A nanobody against RecN, swap by swap

The target is RecN, a DNA repair protein from Bacillota, and the sequence used here may be just one domain of it. The site combines a helical surface, where hydrophobic side chains lie among polar ones, with neighbouring strands that carry several glutamates.

Target sequence: MIHDYEELEKHISKVSHFISKEQGKREKILEQIGEIEKSIIDIQNKIDLLEKVSILLQKTSEYARNQAKVQIESLVTNCLQYIFENNIEFEIEIEELYGKPNAEFYVTTKVDDTIIKTKPEQSRGGGVVDIISLALRIAFLQVHKPKIEGPLILDEPAKHVSEDYIFNVADFLKRTSEMFERQIIMVTHNNHLASIGTNAYRVTMKGTESHVEKITPD

Starting nanobody (VHH): QVQLQESGGGLEQPGGSLRLSCATSGVTGTITRMGWYRQAPGKQRELVATFRSLGYTKYADFVEGRFTISRDNAKNTVYLQMNGLRPEDTAVYYCHAQVRGPGDFFSDLYWGQGTQVTVSS

Modelled complex:
């Protein structure tokens, strides 16, 4: 009786421990799924931006379309070369799809006298796509008629850009705001990007309450 | 002031050859693209051939290996060698350049006055 009871308690404890361990694994996997879902949303927003640029090019006259194409290619190429400090070229190819003009986007690099042309999403890492998306947003605001007013709002800009280039991104954002006389408002976890702001605020959690404190730049 | 001056157009027979040249002057920035466009009567201006900032060349599909773009950096001159000319090649040929000013993120586009190429039997 007592011996049989003790063996049952051992089995119950063993099963309980196994269940708790499996529940912990499940919670970890759910966290990973949530992170992937956020990443998918970020990529979808970047795809939406590229689609808006394509629609703009489809609606304009052929002459105006070619001028917009040149301006967008120029800005994006200059941004890529400024930030990554190498010879990268952004290209827009306009082709017919279902009887309508369609814009396709490419990145071209030169390696050992060979020209390599890829889609932006095929570049290694997300850093190139991040910069293309940023530059396209700026280009769209500058070439769109009627002029779009208001600040450029960025959510985690250059998230996938390596630490080797983040200072160049920071400098680019500051110069862009100054050159185009447009306020930039951004949310970032990167301290280098946060440090370039005219005004910077840190949001922290203390228990269940959010705290906002102004950070002195410099 | 950036200026582009074309020369070398004229009348030719099908299968003949012409060599267009374009001299540049007044560039105070970086030439990011340079080459040739053409415009037939009643049609939109279209790319023929261009040098790109990475140093490679791009040709329109209709060129089909018949035209060759080249340059002489010492003379700041770009050439278009046009062989195997066809009546469809009849157009005004424009030199163009894209120039990025110092400290600018946009390029300005410059055009020459154009040179007429006529191909008729």
């Amino acid at each position: 009786m007592i011996h049989d009871y003790e063996e049952l308690e051992k089995h119950i404890s063993k099963v309980s421990h196994f269940i708790s361990k499996e529940q912990g694994k499940r919670e970890k996997i759910l966290e990973q799924i949530g992170e992937i879902e956020k990443s998918i949303i970020d990529i979808q927003n970047k795809i939406d931006l590229l689609e808006k640029v394509s629609i703009l090019l489809q609606k304009t006259s052929e002459y105006a379309r070619n001028q917009a194409k040149v301006q967008i290619e120029s800005l994006v190429t200059n941004c890529l070369q400024y930030i990554f400090e190498n010879n990268i070229e952004f290209e827009i190819e306009i082709e017919e799809l279902y009887g309508k003009p369609n814009a396709e986007f490419y990145v071209t690099t030169k390696v050992d006298d060979t020209i390599i042309k890829t889609k932006p999403e095929q570049s290694r890492g997300g850093g190139v796509v991040d910069i293309i998306s940023l530059a396209l947003r700026i280009a769209f605001l500058q070439v769109h008629k009627p002029k779009i007013e208001g600040p450029l709002i960025l959510d985690e800009p250059a998230k996938h850009v390596s630490e080797d280039y983040i200072f160049n991104v920071a400098d680019f954002l500051k110069r862009t705001s100054e050159m185009f006389e447009r306020q930039i408002i951004m949310v970032t976890h990167n301290n280098h990007l946060a440090s370039i702001g005219t005004n910077a605020y840190r949001v922290t959690m203390k228990g269940t309450e959010s705290h906002v404190e102004k950070i002195t730049p410099d | 002031q950036v200026q582009l001056q074309e020369s070398g157009g004229g009348l030719e027979q099908p299968g003949g050859s012409l060599r267009l040249s374009c001299a540049t002057s007044g560039v105070t920035g970086t030439i990011t693209r340079m080459g040739w466009y053409r415009q037939a009567p009643g049609k939109q201006r279209e790319l023929v051939a261009t040098f790109r900032s990475l140093g490679y060349t791009k040709y329109a599909d209709f060129v089909e290996g018949r035209f060759t773009i080249s340059r002489d950096n010492a003379k700041n001159t770009v050439y278009l060698q046009m062989n195997g000319l066809r009546p469809e090649d009849t157009a005004v040929y424009y030199c163009h350049a894209q120039v990025r000013g110092p400290g600018d993120f946009f390029s300005d586009l410059y055009w020459g006055q154009g040179t007429q190429v006529t191909v008729s039997s």

Numbering runs sequentially along each chain and follows no antibody scheme. Every structure and binding change here is a computer prediction, with nothing measured in the lab. At the start, the binder's CDR3 loop lies against the helices and its CDR2 loop against the strands. Each trial applies script-chosen swaps to the working design, meaning the best design so far.

Trial 1 makes the swaps R33E in CDR1 and S53E and Y56F in CDR2. Binder R33 forms salt bridges with target E73 and E89 and lies near target K69, S53 grazes target Q81 and E89, and Y56 rests on target T108 and I115. The short version: predicted binding is worse. The variant cannot be placed reliably on the target. Adding glutamates near an acidic patch could cause repulsion, though no swap is tested separately here.

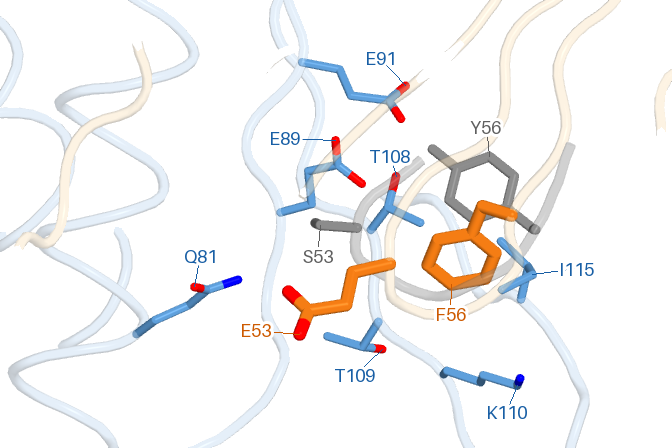
Y56F and S53E are laid onto the earlier pose near target Q81, E89, T108 and I115, with old side chains gray, new ones orange and target residues blue. In every panel, a dashed line is a polar contact in that particular model; the text follows the consensus of the predictions, so the two can differ.

Trial 2 combines L54S in CDR2 with F105Y and F106Y in CDR3. Binder L54 touches target N87, E89, T108 and T109. F105 lies against target L75, N78, F172 and M179, and F106 against target L75, Q142 and F180. Predicted affinity stands far below that of the working design, and no dependable pose emerges. Burying hydroxyls in a greasy patch may be costly, as may shrinking the leucine.

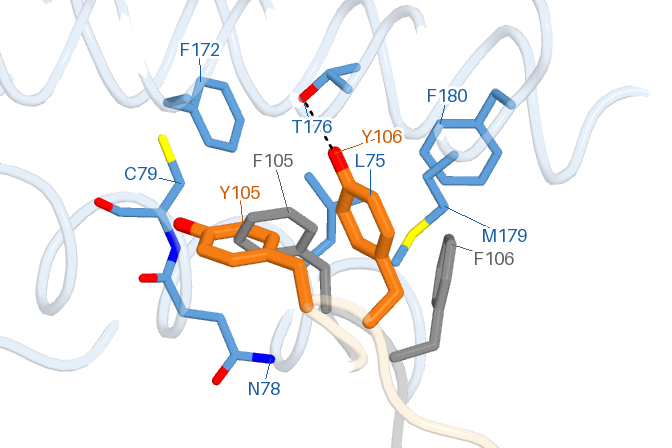
F105Y and F106Y are shown with target L75, F172, M179 and F180.

Trial 3 brings R52G in CDR2 together with G101P and D104S in CDR3. Binder R52 pairs its charge with target E89 and E91, G101 has no lasting contact, and D104 only brushes target N78 and M179. By the prediction, this variant may well bind less tightly than the working design. Its placement is uncertain. Gaining a glycine in one loop and a proline in another could alter both their shapes.

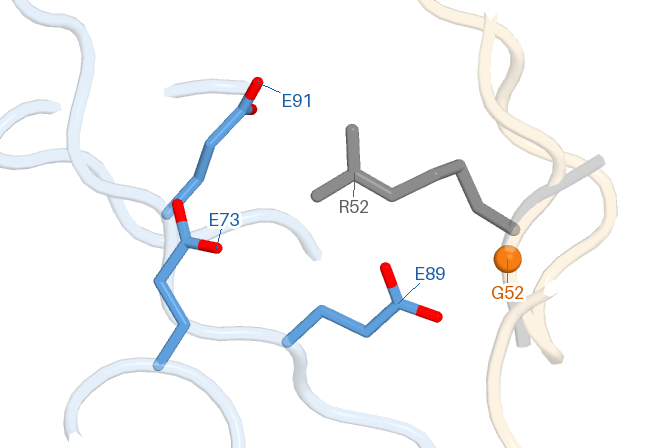
R52G is shown with target E73, E89 and E91.

Trial 4 tries R52G with Y56T and the CDR3 swap G103E. Binder R52 and Y56 hold the strand contacts already described, while G103 skims target M179. The short version: expect worse binding. No trustworthy pose is available to explain it, but trimming two large CDR2 side chains together may leave too little against the strands.

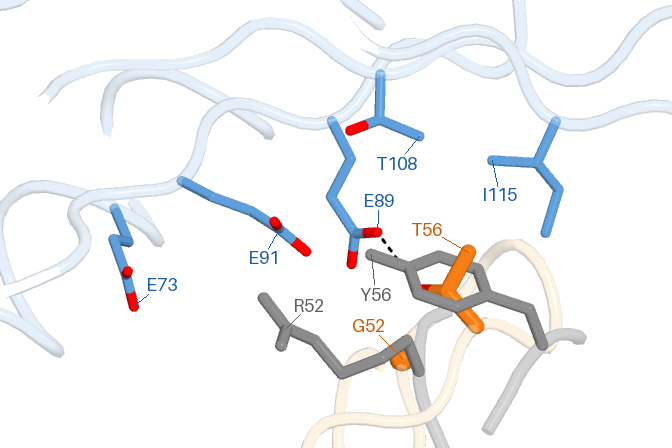
Y56T and R52G are shown with target E89, E91, T108 and I115.

Trial 5 is F106L, replacing the ring that meets target L75, Q142 and F180. Modelled affinity stands about level with that of the working design, so the swap is not kept. Leucine touches target L75, M179 and F180, suggesting that a hydrophobic side chain can serve here without being aromatic.

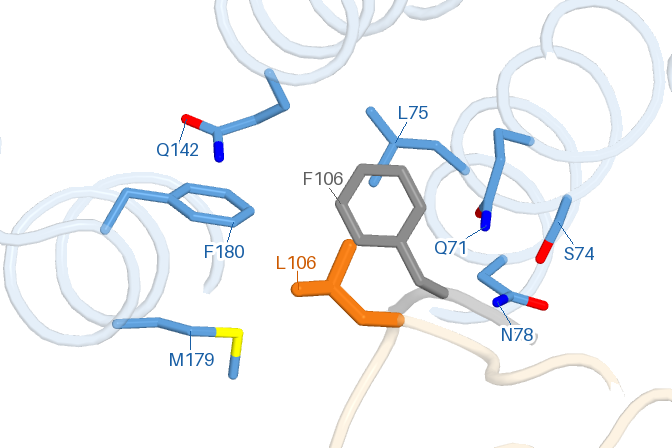
F106L is shown with target L75, Q142, M179 and F180.

Trial 6 is R52Q, at the arginine that bridges to target E89 and E91. Taken alone, this variant is predicted to bind about as tightly as the working design, which stays unchanged. Glutamine hydrogen-bonds to target E91, and binder S53 gains a hydrogen bond to target E89. These neutral bonds may make up for the lost salt bridges.

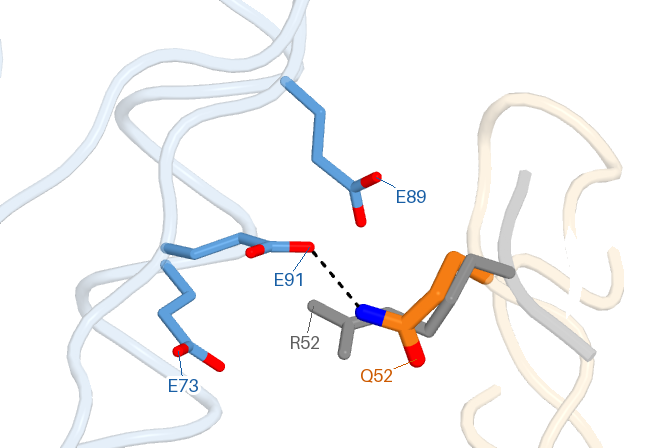
R52Q is shown with target E73, E89 and E91.

Trial 7 is L54F, enlarging the residue that sits on target N87, E89, T108 and T109. The short version: likely no change in predicted binding, and leucine stays. The ring keeps those partners and reaches target K110 and I115, while binder S53 adds hydrogen bonds to target Q81 and E89. There seems to be room here, but filling it brings no evident reward.

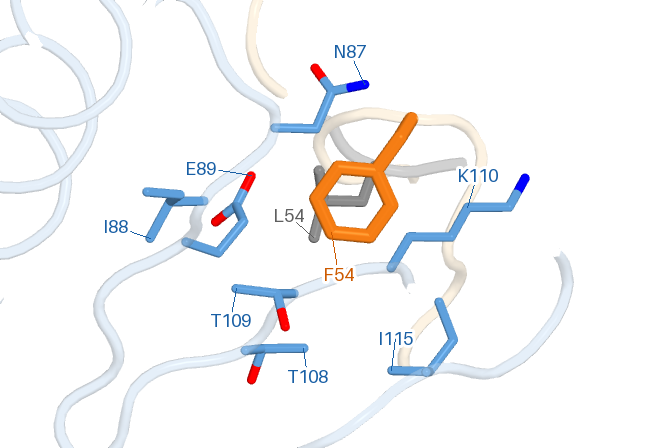
L54F is shown with target N87, E89, T108, K110 and I115.

Trial 8 combines R52S, L54N and R100K. Binder R52 and L54 both meet the target around E89, and R100 in CDR3 leans on target N78 and hydrogen-bonds to it. Computed affinity stands roughly level with that of the working design, and nothing is carried forward. Binder S52 hydrogen-bonds to target E89, N54 to target N87, E89 and T108, and K100 still touches target N78. Binder S53 and Y56 also gain hydrogen bonds, so a polar network can apparently stand in for the original contacts.

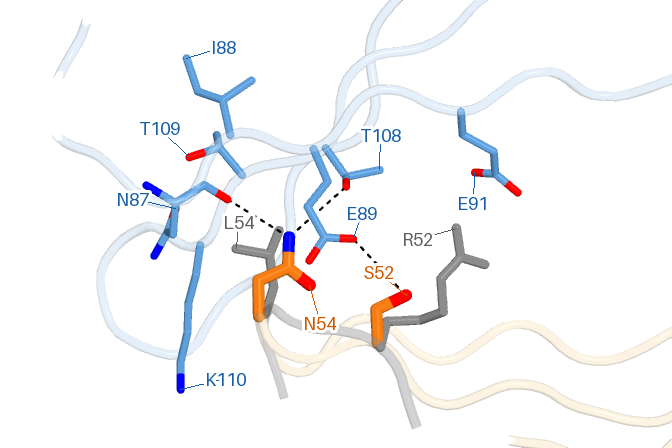
L54N and R52S are shown with target N87, E89, E91 and T108.

Trial 9 makes R100L, F106M and S107N, all in CDR3. Binder R100 bonds to target N78, F106 sits against target L75, Q142 and F180, and S107 hydrogen-bonds to target S74. By the prediction, this variant may well bind more tightly, and it becomes the working design. Binder L100 rests on target N78, and M106 fits against target Q71, L75 and F180. N107 keeps the backbone bond to target S74 and adds a hydrogen bond to target N78. Elsewhere, binder S53, L54 and F105 gain contacts with target Q81, I88 and T176 respectively, while binder Q98 leaves target V70. Methionine's flexibility and asparagine's reach may improve the fit, but the credit belongs to the set.

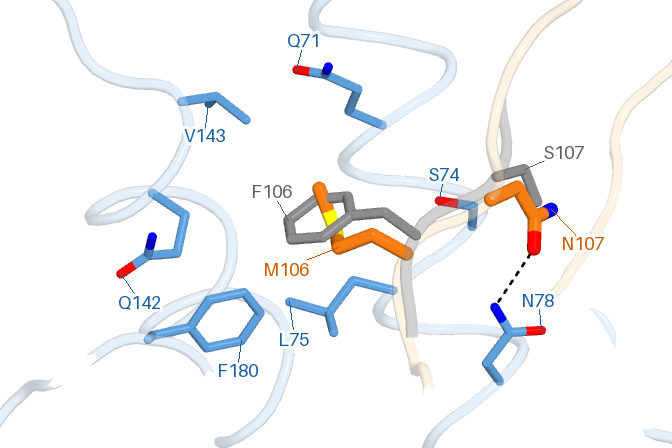
F106M and S107N are shown with target Q71, S74, L75, N78 and F180.

Trial 10 is L54P, where the leucine now touches target N87, I88, E89, T108 and T109. The short version: much worse predicted binding, with no settled pose. Since phenylalanine is tolerated here, as is asparagine in combination, the likely problem is the backbone. Proline restricts its angles and removes its amide hydrogen.

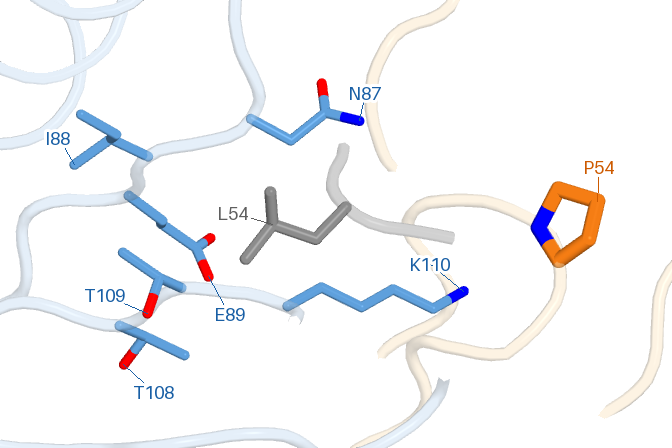
L54P is laid onto the earlier pose beside target N87, I88, E89 and T108.

Trial 11 makes D104I, F105H and L109I in CDR3. Binder D104 grazes target M179, and L109 rests on target V70. F105 nestles among target L75, N78, Y82, F172, R175, T176 and M179. Predicted affinity stands far below that of the working design, and the new contacts cannot be trusted. The smaller, more polar histidine probably suits this largely hydrophobic pocket poorly, although either isoleucine could contribute.

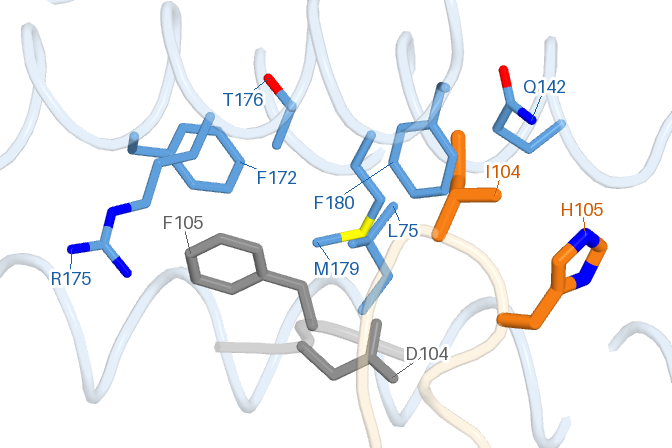
F105H and D104I are laid onto the earlier pose near target L75, F172, R175 and M179.

Trial 12 joins L54G to the reversions M106F and N107S. Binder L54 covers the target around E89 and T108, M106 touches target Q71, L75 and F180, and N107 bonds to target S74 and N78. This variant is expected to bind far less tightly than the working design. It has no reliable placement. Losing the side chain at 54 may compound the cost of undoing part of trial 9.

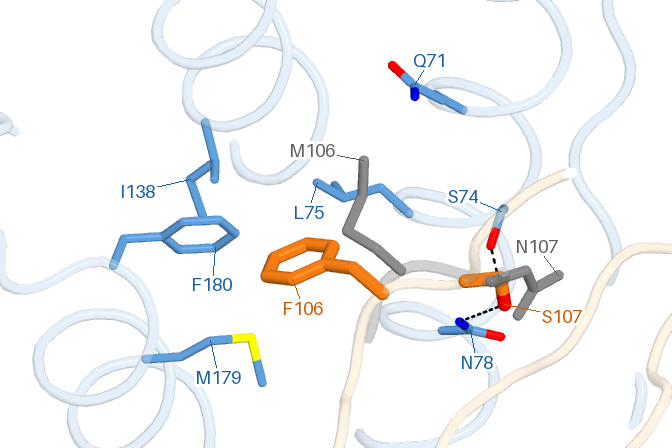
M106F and N107S are shown with target Q71, S74, L75, N78 and F180.

Trial 13 is L109H, changing the binder leucine that lies on target V70. The short version: binding is computed to be much worse. No convincing pose results, but this lone swap shows that the position is sensitive. A polar ring may be a poor partner for valine, or it may disturb the fold of CDR3.

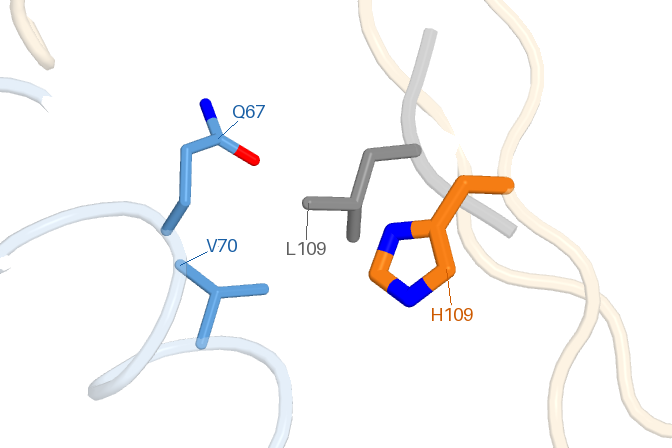
L109H is shown with target Q67 and V70.

Trial 14 combines Y56W, F105L and L109Y. Binder Y56 now hydrogen-bonds to target E89 as well as resting on target T108 and I115. F105 fills its helical pocket, and L109 meets target V70. Modelled affinity stands far below that of the working design, with the pose unresolved. Leucine may underfill the pocket, while the larger side chains at 56 and 109 may crowd their surroundings.

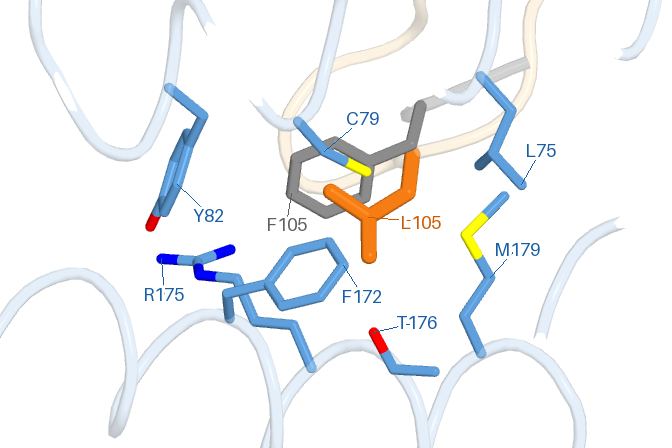
F105L is shown with target L75, Y82, F172, T176 and M179.

Trial 15 is S53L, at the serine that hydrogen-bonds to target Q81. Taken alone, this variant is predicted to bind less tightly than the working design. Leucine touches target Q81 without that bond, and binder N107 loses its backbone bond to target S74. Binder K58 is no longer close to the like charge of target K117, but that seems not to compensate. The added bulk may shift how the nanobody sits.

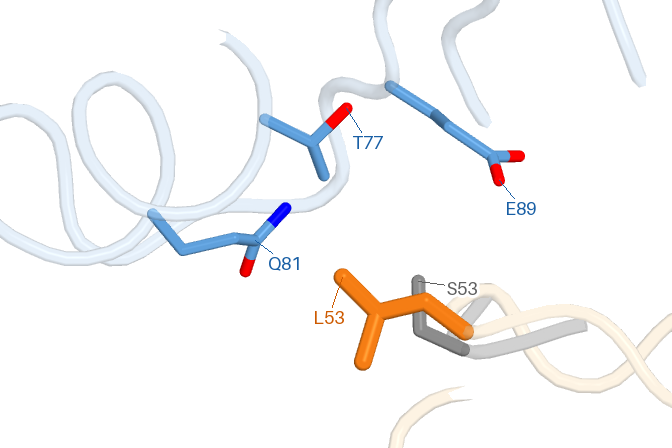
S53L is shown with target T77, Q81 and E89.

Trial 16 makes Y56W, L100R and F105A. Binder Y56 contacts target E89, T108 and I115, L100 rests on target N78, and F105 occupies the pocket around target L75 and F172. The short version: expect much worse binding. The variant finds no clear pose. Alanine would leave the pocket nearly empty, a plausible cause that cannot be separated from the other swaps.

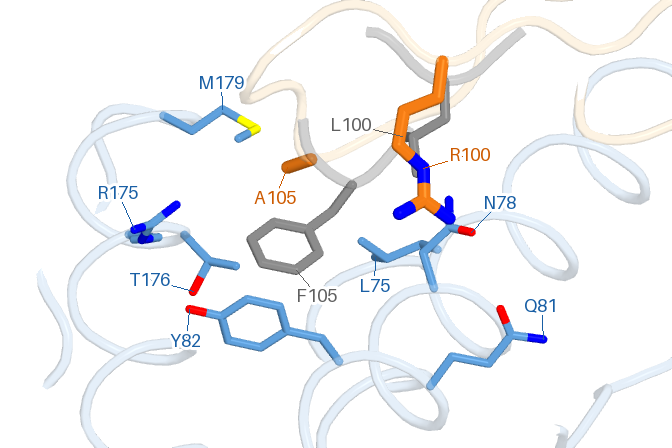
F105A and L100R are laid onto the earlier pose near target L75, N78, Y82 and M179.

Trial 17 is R33N, replacing the CDR1 arginine that forms salt bridges with target E73 and E89. Predicted affinity stands above that of the working design, and the swap is kept. Asparagine hardly reaches target E89. Binder Y56 settles against target E89 and Q98 regains target V70, while S53 loses its bond to target Q81. These contacts do not clearly explain the gain. Perhaps the salt bridges do not repay the cost of confining a long, charged side chain and stripping away its water.

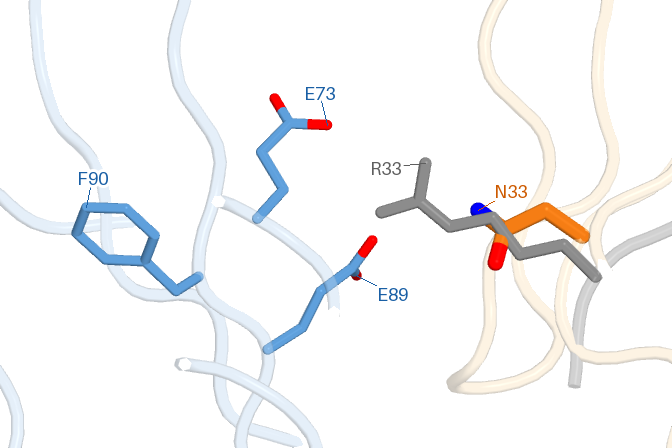
R33N is shown with target E73, E89 and F90.

Trial 18 is Y56F, at the tyrosine that hydrogen-bonds to target E89 and lies against target E89, T108 and I115. Taken alone, this variant is expected to bind less tightly than the working design, so tyrosine stays. Phenylalanine keeps target T108 and I115 but loses E89, and binder L54 slips off target T109. Because only the hydroxyl is removed, its bond to the glutamate probably matters.

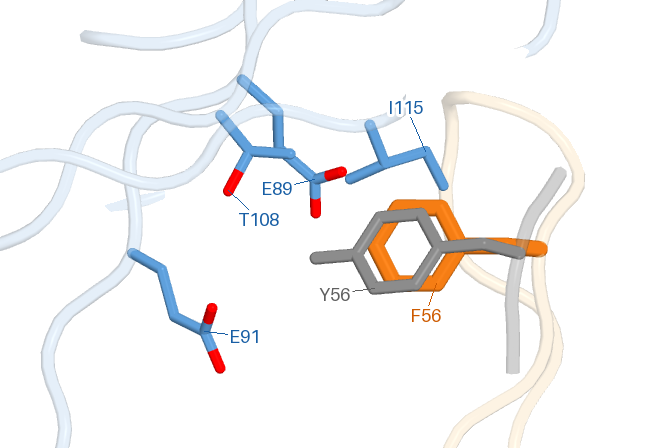
Y56F is shown with target E89, E91, T108 and I115.

The best design overall carries R33N, R100L, F106M and S107N. It is predicted to bind far better than the starting nanobody, with moderate confidence in the modelled interface.

Final sequence: QVQLQESGGGLEQPGGSLRLSCATSGVTGTITNMGWYRQAPGKQRELVATFRSLGYTKYADFVEGRFTISRDNAKNTVYLQMNGLRPEDTAVYYCHAQVLGPGDFMNDLYWGQGTQVTVSS

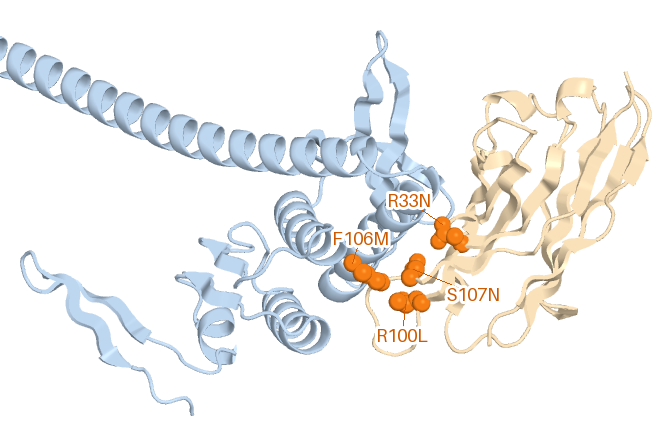
The whole final complex shows the target in pale blue and the binder in pale orange, with side chains that differ from the start as orange spheres.

On the target's helices, the predictions favor a largely hydrophobic CDR3. Binder F105 fills the pocket around target L75, Y82, F172 and M179, and every variant that replaces it fares far worse, though always alongside other swaps. Binder L109 covers target V70, where histidine alone is very costly. Position 106 accepts several hydrophobic side chains, and the favored combination is L100, M106 and N107, with the asparagine hydrogen-bonding to target S74 and N78.

On the strands, the predictions favor tyrosine at binder 56, bonded to target E89, and serine over leucine at 53. Binder 54 tolerates leucine, phenylalanine or, in combination, asparagine. The target's glutamates do not seem to demand arginine partners, since glutamine serves at binder 52 and asparagine is preferred at 33. The predictions argue against proline at 54 and, less firmly because the swaps come in groups, against glycine at 52 or 54 and new negative charges facing the acidic patch.